Researcher: The target is a tetratricopeptide repeat protein from Burkholderiaceae.

Target sequence: MHERIQHSAVDNPVANGPSLPLWEELTRQGMNSASKQQQATAFTAYEHALTIARRLIEAPPPGRDEDCIAALVVSHHNLADLHADQGNRDAAARLLCQAHEFLIALTLSAERTATFRRIALRHSRETHVALIRHLARYGQHPLIARTLDDASLALSASGPARH

Starting nanobody, numbered sequentially: EVQLLESGGGLVQPGGSLRLSCAASGFAFGFYGMSWVRQAPGKGPEWVSGIYYNGAYTYYADSVKGRFTISRDNSKNTLYLQMNSLRAEDTAVYYCAKNDFFENGPASEFPYRGQGTLVTVSS

Predicted starting complex, target first:
């Protein structure tokens, strides 16, 4: 009589679809790998998490708009941190700029609700500060300067209402 | 369900200090940015400070820069606000929020997750 091995519940492909729980799991794996200096494994997990976050933002689960916006920002910033830790300052700058530009685009998106746009604008303060900190630490960067100028111009052109 | 419990408020003289705490449960605290928001009597909510999910970056409203320090301990699921050089205008109920911030709007009473903790700065 052989002992039974339990495998079937772990292999269910429905549990691996795009979701916030999957994003959280991938992000945790990446952070754990990064803390152990396992950079290639961390990059793989963070790249997958970013892909999931990008899919989620296109069609957020009901009531989860802010969590999806936060996941998008965290995914970009985790990758930027890994690049900065390896001395890849330009790759880090590109990712920080992408996050900020994405949030500004979401803020100005006419097809999103006012509530969604307000959340995106609020989170753009975090992406803005991340750009300023990169400049303070590493000096002027042409892409960051352009991104900040473009965002300021775009938000001013959207009207006098406060965000 | 997200649950946040603020504590550490009280009565303090101008120039004094207080340390606020927020115990978090019901979500993966270490993956989300956190904020402190305050509401003075008769006024709308005001964002005070925010912190990155891993603690690497902090943000402050101009009115509190240099006086307040936000921090977090992800091993204890706890958010902190150290308030120094307190002024009468800091008198408010202080709330922690899961990566929430809002300015003016009809939803002003919904972004907070706990009961808040009252800080009164008076001589």
């Amino acid at each position: 009589m052989h002992e039974r091995i339990q495998h079937s519940a772990v292999d269910n492909p429905v549990a691996n679809g795009p979701s916030l729980p999957l994003w959280e799991e991938l992000t945790r794996q990446g952070m754990n790998s990064a803390s152990k200096q396992q950079q290639a494994t961390a990059f793989t997990a963070y790249e997958h998490a970013l892909t999931i976050a990008r899919r989620l933002i296109e069609a957020p689960p009901p009531g989860r708009d802010e969590d999806c916006i936060a996941a998008l920002v965290v995914s970009h910033h985790n990758l930027a941190d890994l690049h900065a830790d390896q001395g890849n300052r330009d790759a880090a700058a590109r990712l920080l700029c992408q996050a900020h530009e994405f949030l500004i685009a979401l803020t100005l998106s006419a097809e999103r609700t006012a509530t969604f746009r307000r959340i995106a604008l609020r989170h753009s303060r975090e992406t803005h500060v991340a750009l300023i900190r990169h400049l303070a630490r590493y000096g002027q960067h042409p892409l960051i300067a352009r991104t900040l100028d473009d965002a300021s111009l775009a938000l001013s052109a959207s009207g006098p209402a406060r965000h | 369900e997200v649950q946040l419990l603020e504590s550490g408020g009280g009565l303090v003289q101008p120039g004094g200090s207080l340390r606020l705490s927020c115990a978090a449960s019901g979500f993966a605290f270490g993956f989300y940015g956190m904020s402190w928001v305050r509401q003075a009597p008769g006024k709308g909510p005001e964002w005070v400070s925010g912190i990155y999910y891993n603690g690497a970056y902090t943000y402050y409203a101009d009115s509190v820069k240099g006086r307040f320090t936000i921090s977090r301990d992800n091993s204890k699921n706890t958010l902190y606000l150290q308030m120094n050089s307190l002024r009468a205008e800091d008198t408010a109920v202080y709330y922690c929020a899961k990566n929430d911030f809002f300015e003016n709007g009809p939803a002003s009473e919904f972004p907070y997750r706990g009961q808040g903790t009252l800080v009164t700065v008076s001589s």

Modeller: The structures and binding outcomes here are all computer predictions, not measurements.

Researcher: The first candidate has aspartate in place of Ala56 in CDR2 and glutamine in place of Glu103 in CDR3. How does it fare?

Modeller: It is a far poorer predicted binder than the start, which remains the working design. Ala56 has no steady contact, while Glu103 forms a salt bridge with target Arg125. Losing that charge may hurt, but the candidate has no reliable pose, and either mutation could be responsible.

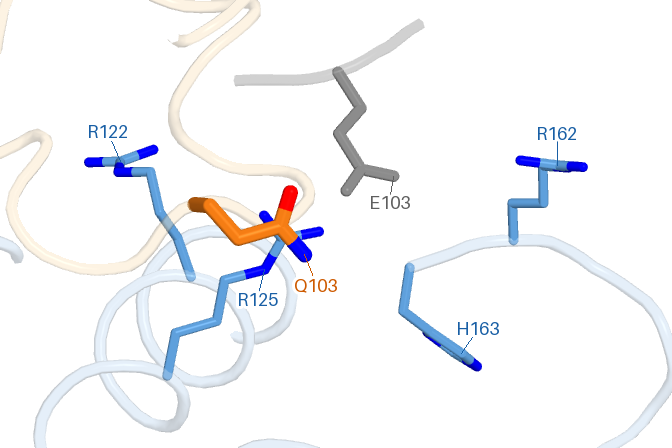
Glutamine (orange) in place of Glu103 (gray), overlaid on the earlier pose, with target Arg122, Arg125, Arg162 and His163 in blue. In every panel, a dashed line is a polar contact in that particular model; the text follows the consensus of the predictions, so the two can differ.

Researcher: What about tryptophan in place of Tyr53 in CDR2, with methionine in place of Phe101 in CDR3?

Modeller: That is a much poorer predicted binder, with no dependable placement. Tyr53 rests against target Met31 and Val74 and hydrogen-bonds to Asn78, while Phe101 lies along target Arg122 and Arg125. Tryptophan is bulkier and lacks the hydroxyl, and methionine has no flat ring, so both patches could suffer.

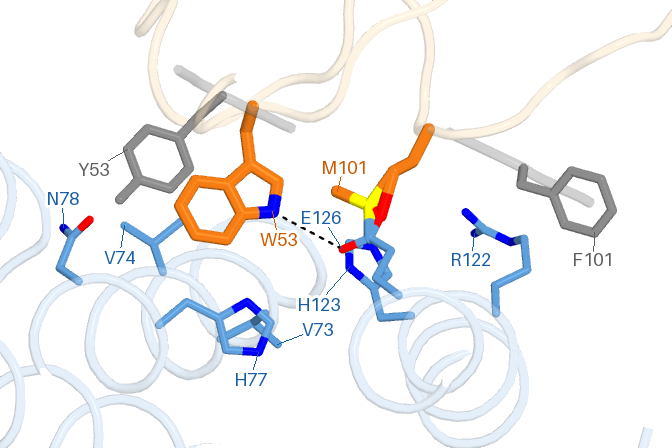
Tryptophan in place of Tyr53 and methionine in place of Phe101, with target Val74, Asn78 and Arg122.

Researcher: And valine in place of Phe31, in CDR1?

Modeller: The candidate is a poorer predicted binder. Phe31 spreads across a target helix, touching Trp23, Glu24, Thr27, Arg28 and Met31. Valine is probably too short to cover that surface, though its pose is uncertain.

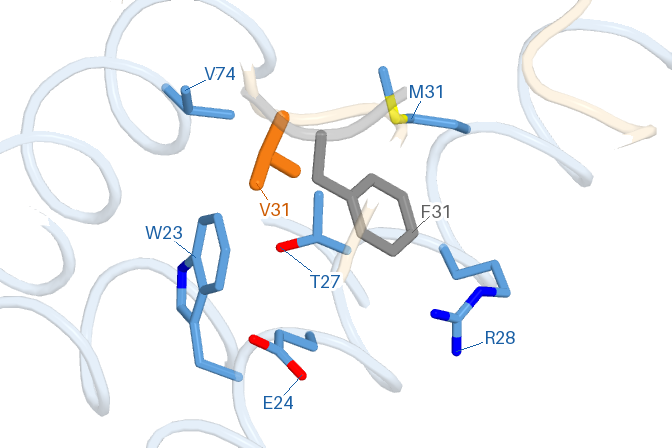
Valine in place of Phe31, with target Trp23, Glu24, Thr27, Arg28 and Met31.

Researcher: What comes of leucine in place of Asn99 and aspartate in place of Phe102, both in CDR3?

Modeller: They make a better predicted binder, which becomes the working design. Asn99 hydrogen-bonds to target His123; leucine gives up that bond but fits against target Glu66, Arg122 and His123. Phe102 has no steady partner, whereas aspartate forms a salt bridge with target Arg125. The binder's Phe31 also reaches target Val74. Broader packing, the charge pair or both may account for the gain.

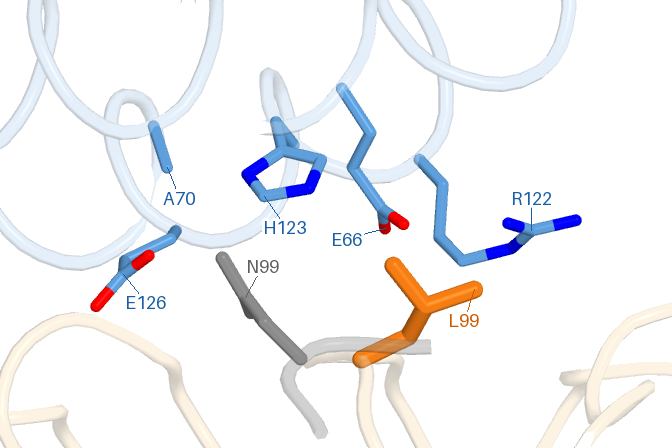
Leucine in place of Asn99, with target Glu66, Arg122 and His123.

Researcher: On that background, how does asparagine in place of Tyr53 do?

Modeller: It yields a far poorer predicted binder that cannot be placed with confidence. In the working design, Tyr53 touches target Val74 and hydrogen-bonds to Asn78. Asparagine can form hydrogen bonds too, but presumably lacks the reach and nonpolar surface to do both jobs.

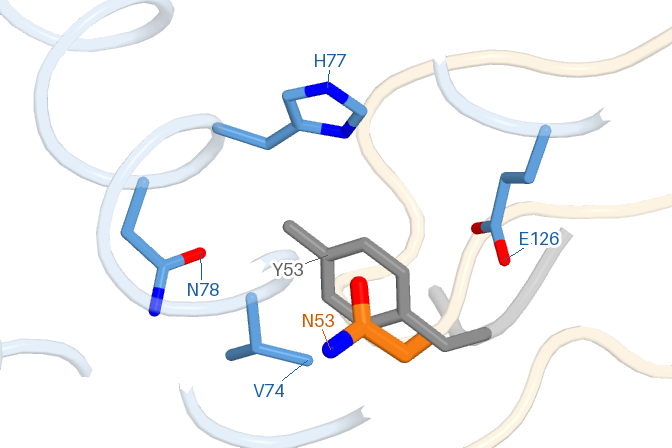
Asparagine in place of Tyr53, with target Val74, His77 and Asn78.

Researcher: Suppose CDR2 has tryptophan in place of Tyr52 and methionine in place of Tyr53.

Modeller: Then it is a much poorer predicted binder, without a trustworthy pose. Tyr52 hydrogen-bonds to target His77 and lies against it and Glu126, while Tyr53 bonds to target Asn78. The mutations remove both hydroxyls and alter both shapes, which may spoil the fit, but their effects cannot be separated.

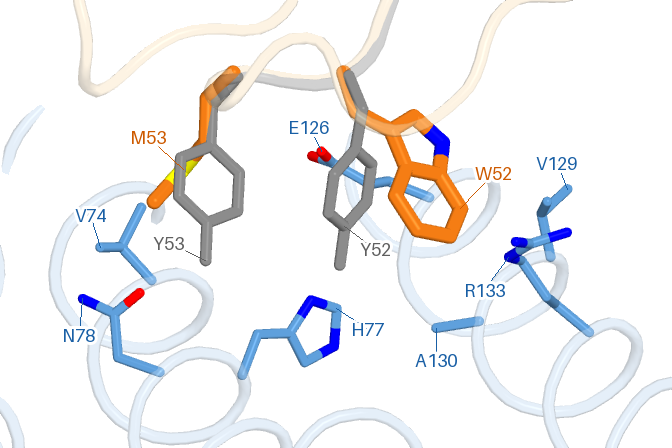
Tryptophan in place of Tyr52 and methionine in place of Tyr53, overlaid on the earlier pose, with target Val74, His77, Asn78 and Glu126.

Researcher: Back in CDR3, what does histidine in place of Leu99 give?

Modeller: A far poorer predicted binder. Leucine nestles among target Glu66, Arg122 and His123, whose side chains offer carbon surface as well as polar groups. A rigid, polar ring may fit that space badly, although no firm pose is available to show how.

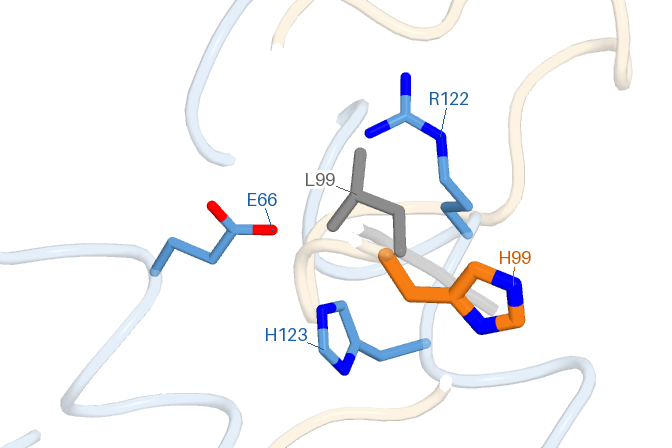
Histidine in place of Leu99, overlaid on the earlier pose, with target Glu66, Arg122 and His123.

Researcher: And next door, serine in place of Lys98?

Modeller: This candidate is a much poorer predicted binder, and its position on the target is unresolved. Lys98 forms a salt bridge with target Glu66. Short, neutral serine cannot replace it, which suggests that the charge pair matters.

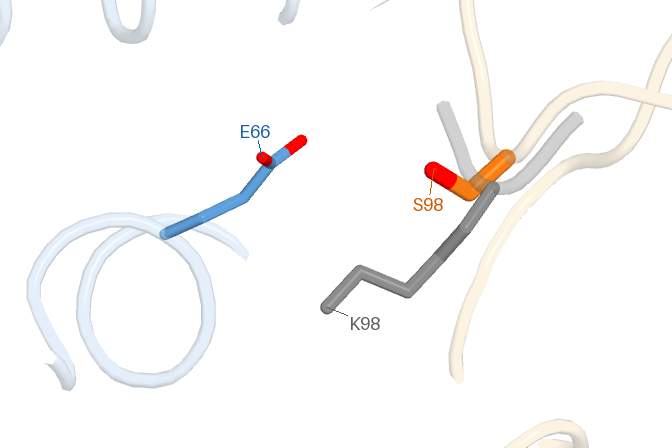
Serine in place of Lys98, with target Glu66.

Researcher: How about alanine in place of Tyr52?

Modeller: That mutation alone makes a far poorer predicted binder, with no reliable pose. Alanine has neither a ring to lay against target His77 and Glu126 nor a hydroxyl to bond with His77, so it probably leaves that patch unengaged.

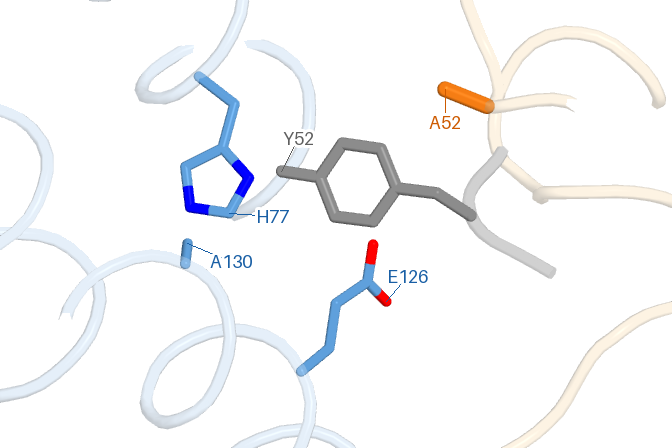
Alanine in place of Tyr52, with target His77, Glu126 and Ala130.

Researcher: What happens with aspartate in place of Ala107, in CDR3?

Modeller: The result is a better predicted binder, and the mutation joins the working design. Neither residue touches the target steadily, though the binder's Tyr112 now meets target Arg122. The contacts do not really explain the gain. A shift in the loop, or attraction to the target's arginines over a distance, is possible.

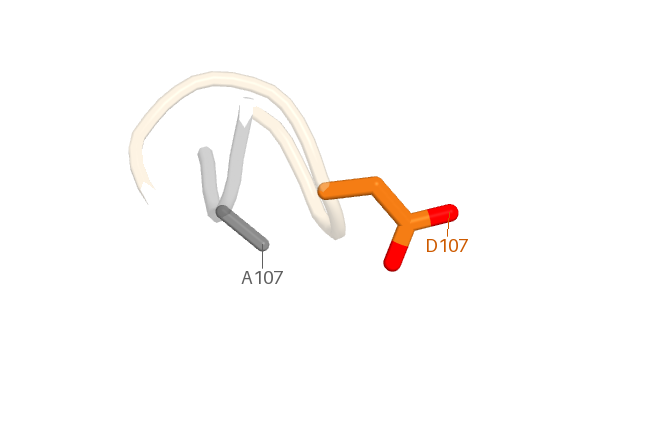
Aspartate in place of Ala107, with no target residue close enough to draw.

Researcher: Now take arginine in place of Gly33 in CDR1, with leucine in place of Tyr53.

Modeller: Together they give a much poorer predicted binder of uncertain placement. Gly33 only grazes target Glu126; arginine might pair with that acid, but may have no room. Tyr53 here contacts target Met31, Val74 and His77 and makes a hydrogen bond to Asn78 that leucine's side chain cannot. Either change could be at fault.

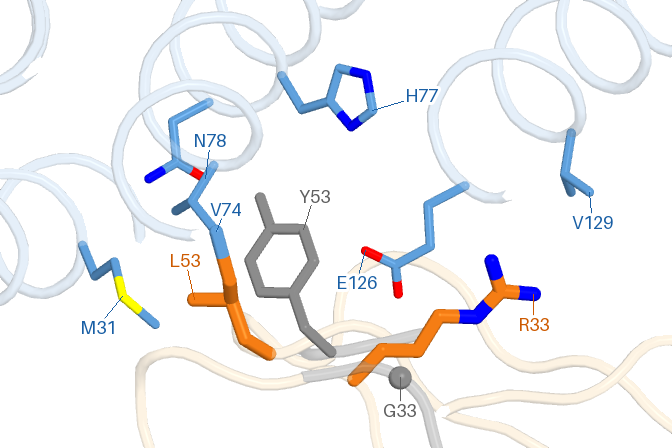
Arginine in place of Gly33 and leucine in place of Tyr53, with target Val74, His77, Asn78 and Glu126.

Researcher: What about valine in place of Asp100, in CDR3?

Modeller: It is a far better predicted binder and becomes the working design. Aspartate forms a salt bridge with target Arg122. Valine instead sits against target Glu126 and hydrogen-bonds to it through the binder's backbone, while Tyr52 loses contact with target Arg133. Removing a negative charge plausibly lets the loop settle beside the glutamate, outweighing the lost salt bridge.

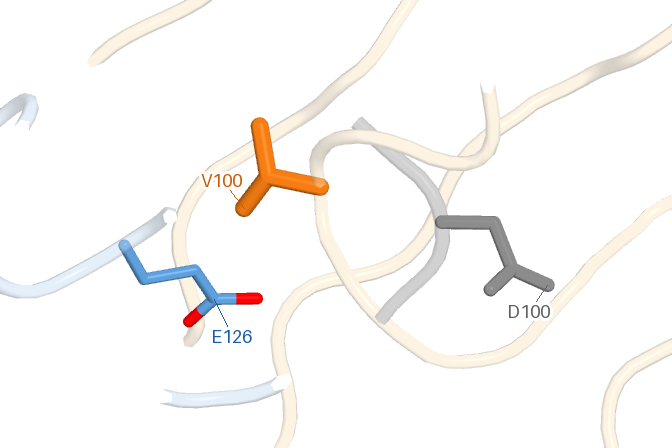
Valine in place of Asp100, with the old binder overlaid on the new pose beside target Glu126.

Researcher: In this working design, how does valine in place of Phe31 fare?

Modeller: Here it makes a far poorer predicted binder. Valine keeps target Trp23 and Thr27 but loses Glu24, Arg28 and Val74. The pose shifts: the binder's Ala28 and Tyr32 meet target Glu24, and Tyr32 gives up contacts with target Glu66 and Asp67. The phenyl ring therefore seems to help position the whole of CDR1.

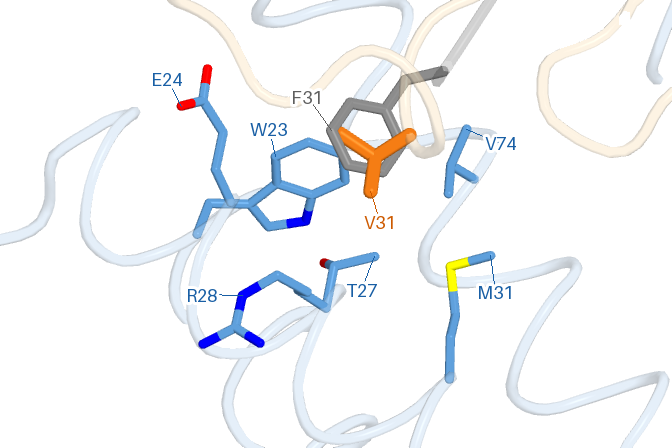
Valine in place of Phe31, with target Trp23, Glu24, Thr27, Arg28 and Val74.

Researcher: And glutamate in place of Gly33?

Modeller: The candidate is a much poorer predicted binder. Where glycine just brushes target Glu126, glutamate presses a like charge against it. The binder's Val100 loses its backbone bond to that residue, and Leu99 leaves target Arg122. Repulsion probably contributes, and crowding would also fit the earlier candidate with arginine here.

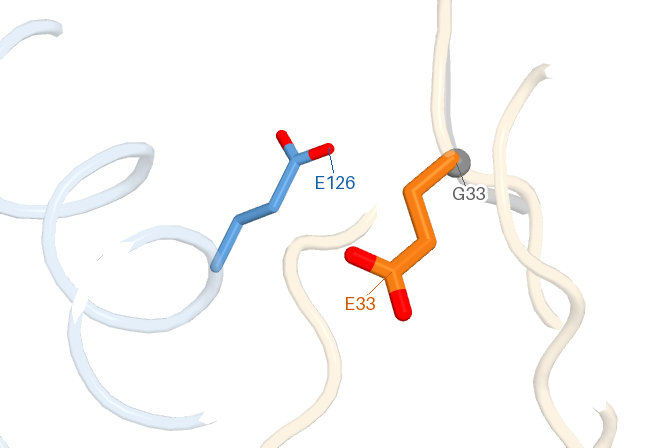
Glutamate in place of Gly33, with target Glu126.

Researcher: What does histidine in place of Val100 do?

Modeller: It produces a poorer predicted binder. Histidine keeps neither valine's packing nor its backbone bond with target Glu126, and a new hydrogen bond from the binder's Tyr57 to target Arg137 does not compensate. This position appears to favor a compact nonpolar side chain, beyond simply lacking a negative charge.

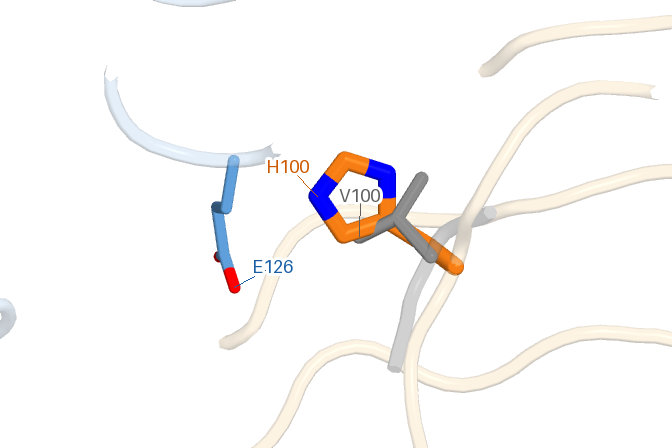
Histidine in place of Val100, with target Glu126.

Researcher: How about leucine in place of Phe31, together with glutamine in place of Glu103?

Modeller: That pair makes a far poorer predicted binder. Leucine touches target Trp23, Glu24, Thr27 and Met31 but misses Arg28 and Val74, and glutamine loses the salt bridge to target Arg125. The binder shifts, bringing Ala28 and Tyr32 onto target Glu24 at the cost of Tyr32 contacts with target Glu66 and Asp67. This resembles the shift with valine at 31, but both mutations may contribute.

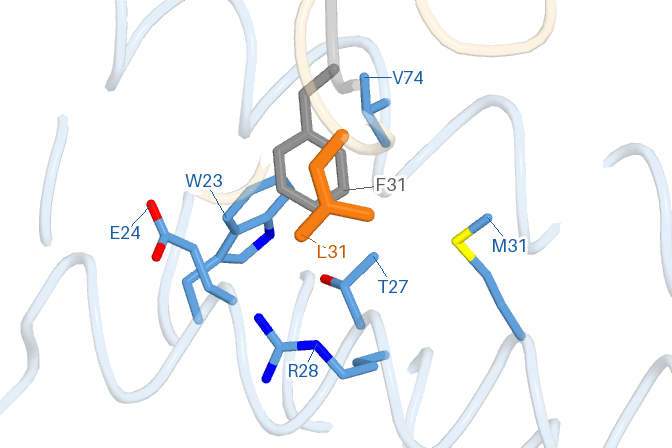
Leucine in place of Phe31, with target Trp23, Glu24, Thr27, Arg28, Met31 and Val74.

Researcher: And asparagine in place of Tyr32, in CDR1?

Modeller: It is a poorer predicted binder. Tyr32 lies against target Glu66, Ala70 and His123, hydrogen-bonding to the backbone of Glu66 and Asp67 and to the Asp67 side chain. Asparagine only skims target Asp67 and Ala70, apparently too short to fill the site. The binder's Lys98 gains a salt bridge to target Asp67 and Phe101 meets target Glu126, but Phe31 leaves target Val74 and Val100 loses its backbone bond.

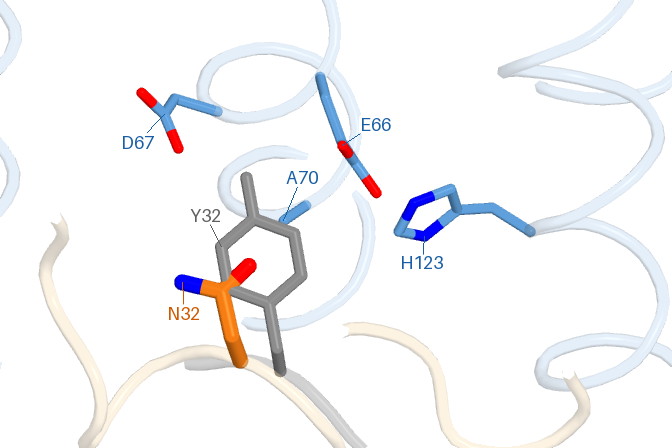
Asparagine in place of Tyr32, with target Glu66, Asp67, Ala70 and His123.

Researcher: What of tyrosine in place of Phe31, with phenylalanine in place of Tyr112 in CDR3?

Modeller: They give a poorer predicted binder. Tyrosine at 31 keeps only target Trp23 and Glu24, and position 112 loses its faint contact with target Glu66 and Arg122. An added hydroxyl may keep the ring at 31 from seating, though neither mutation is isolated here.

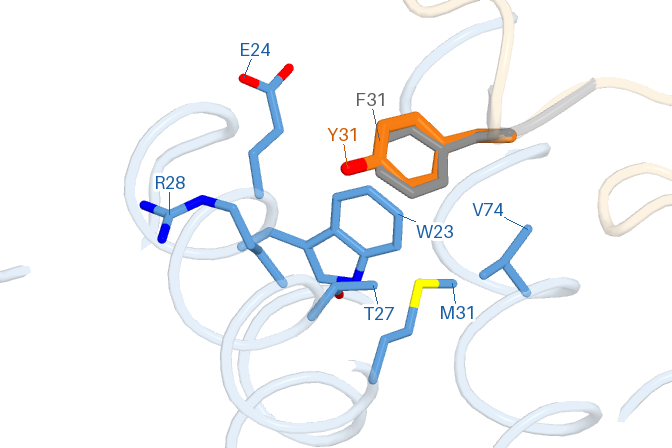
Tyrosine in place of Phe31, with target Trp23, Glu24, Thr27, Arg28 and Val74.

Researcher: Which design comes out best overall?

Modeller: The working design carrying leucine in place of Asn99, valine in place of Asp100, aspartate in place of Phe102 and aspartate in place of Ala107. It is a far better predicted binder than the start, with a confidently modelled interface.

Its sequence: EVQLLESGGGLVQPGGSLRLSCAASGFAFGFYGMSWVRQAPGKGPEWVSGIYYNGAYTYYADSVKGRFTISRDNSKNTLYLQMNSLRAEDTAVYYCAKLVFDENGPDSEFPYRGQGTLVTVSS

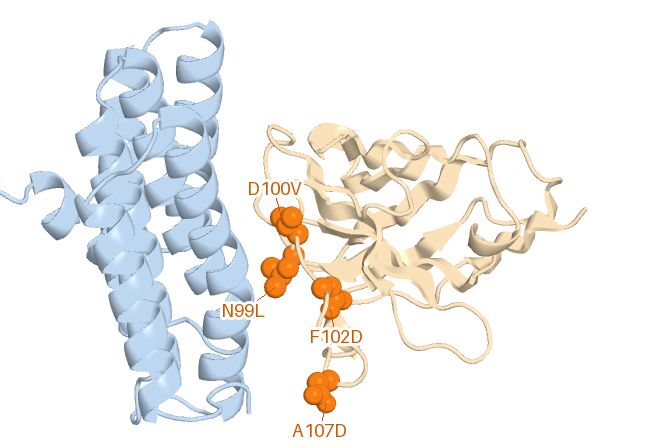
The final complex, with the target pale blue, the binder pale orange and side chains that differ from the start as orange spheres.

Researcher: So what does this target want from a binder?

Modeller: In CDR1 and CDR2, the predictions favor aromatic rings against the target's helices. Phe31 covers the surface around target Trp23, Thr27 and Val74. Tyrosines supply reach and hydrogen bonds: Tyr32 to target Glu66 and Asp67, Tyr52 to target His77, and Tyr53 to target Asn78. Tyr57 and Tyr59 meet the patch at target Val129 and Arg133, though no candidate varies them.

In CDR3, they favor nonpolar Leu99 against target Arg122 and His123, and compact Val100 with its backbone bonded to target Glu126, while Phe101 rests on target Arg125 and Val129. Opposite charges flank these, pairing Lys98 with target Glu66, Glu103 with target Arg125, and Glu109 with target Arg118. Aspartates at binder positions 102 and 107 accompany gains, yet neither holds a steady contact in the final model.

The predictions disfavor shrinking the binder's aromatics at 31, 32, 52 and 53, removing the charge at 98, putting histidine at 99 or 100, and placing a large charged side chain at 33, beside target Glu126.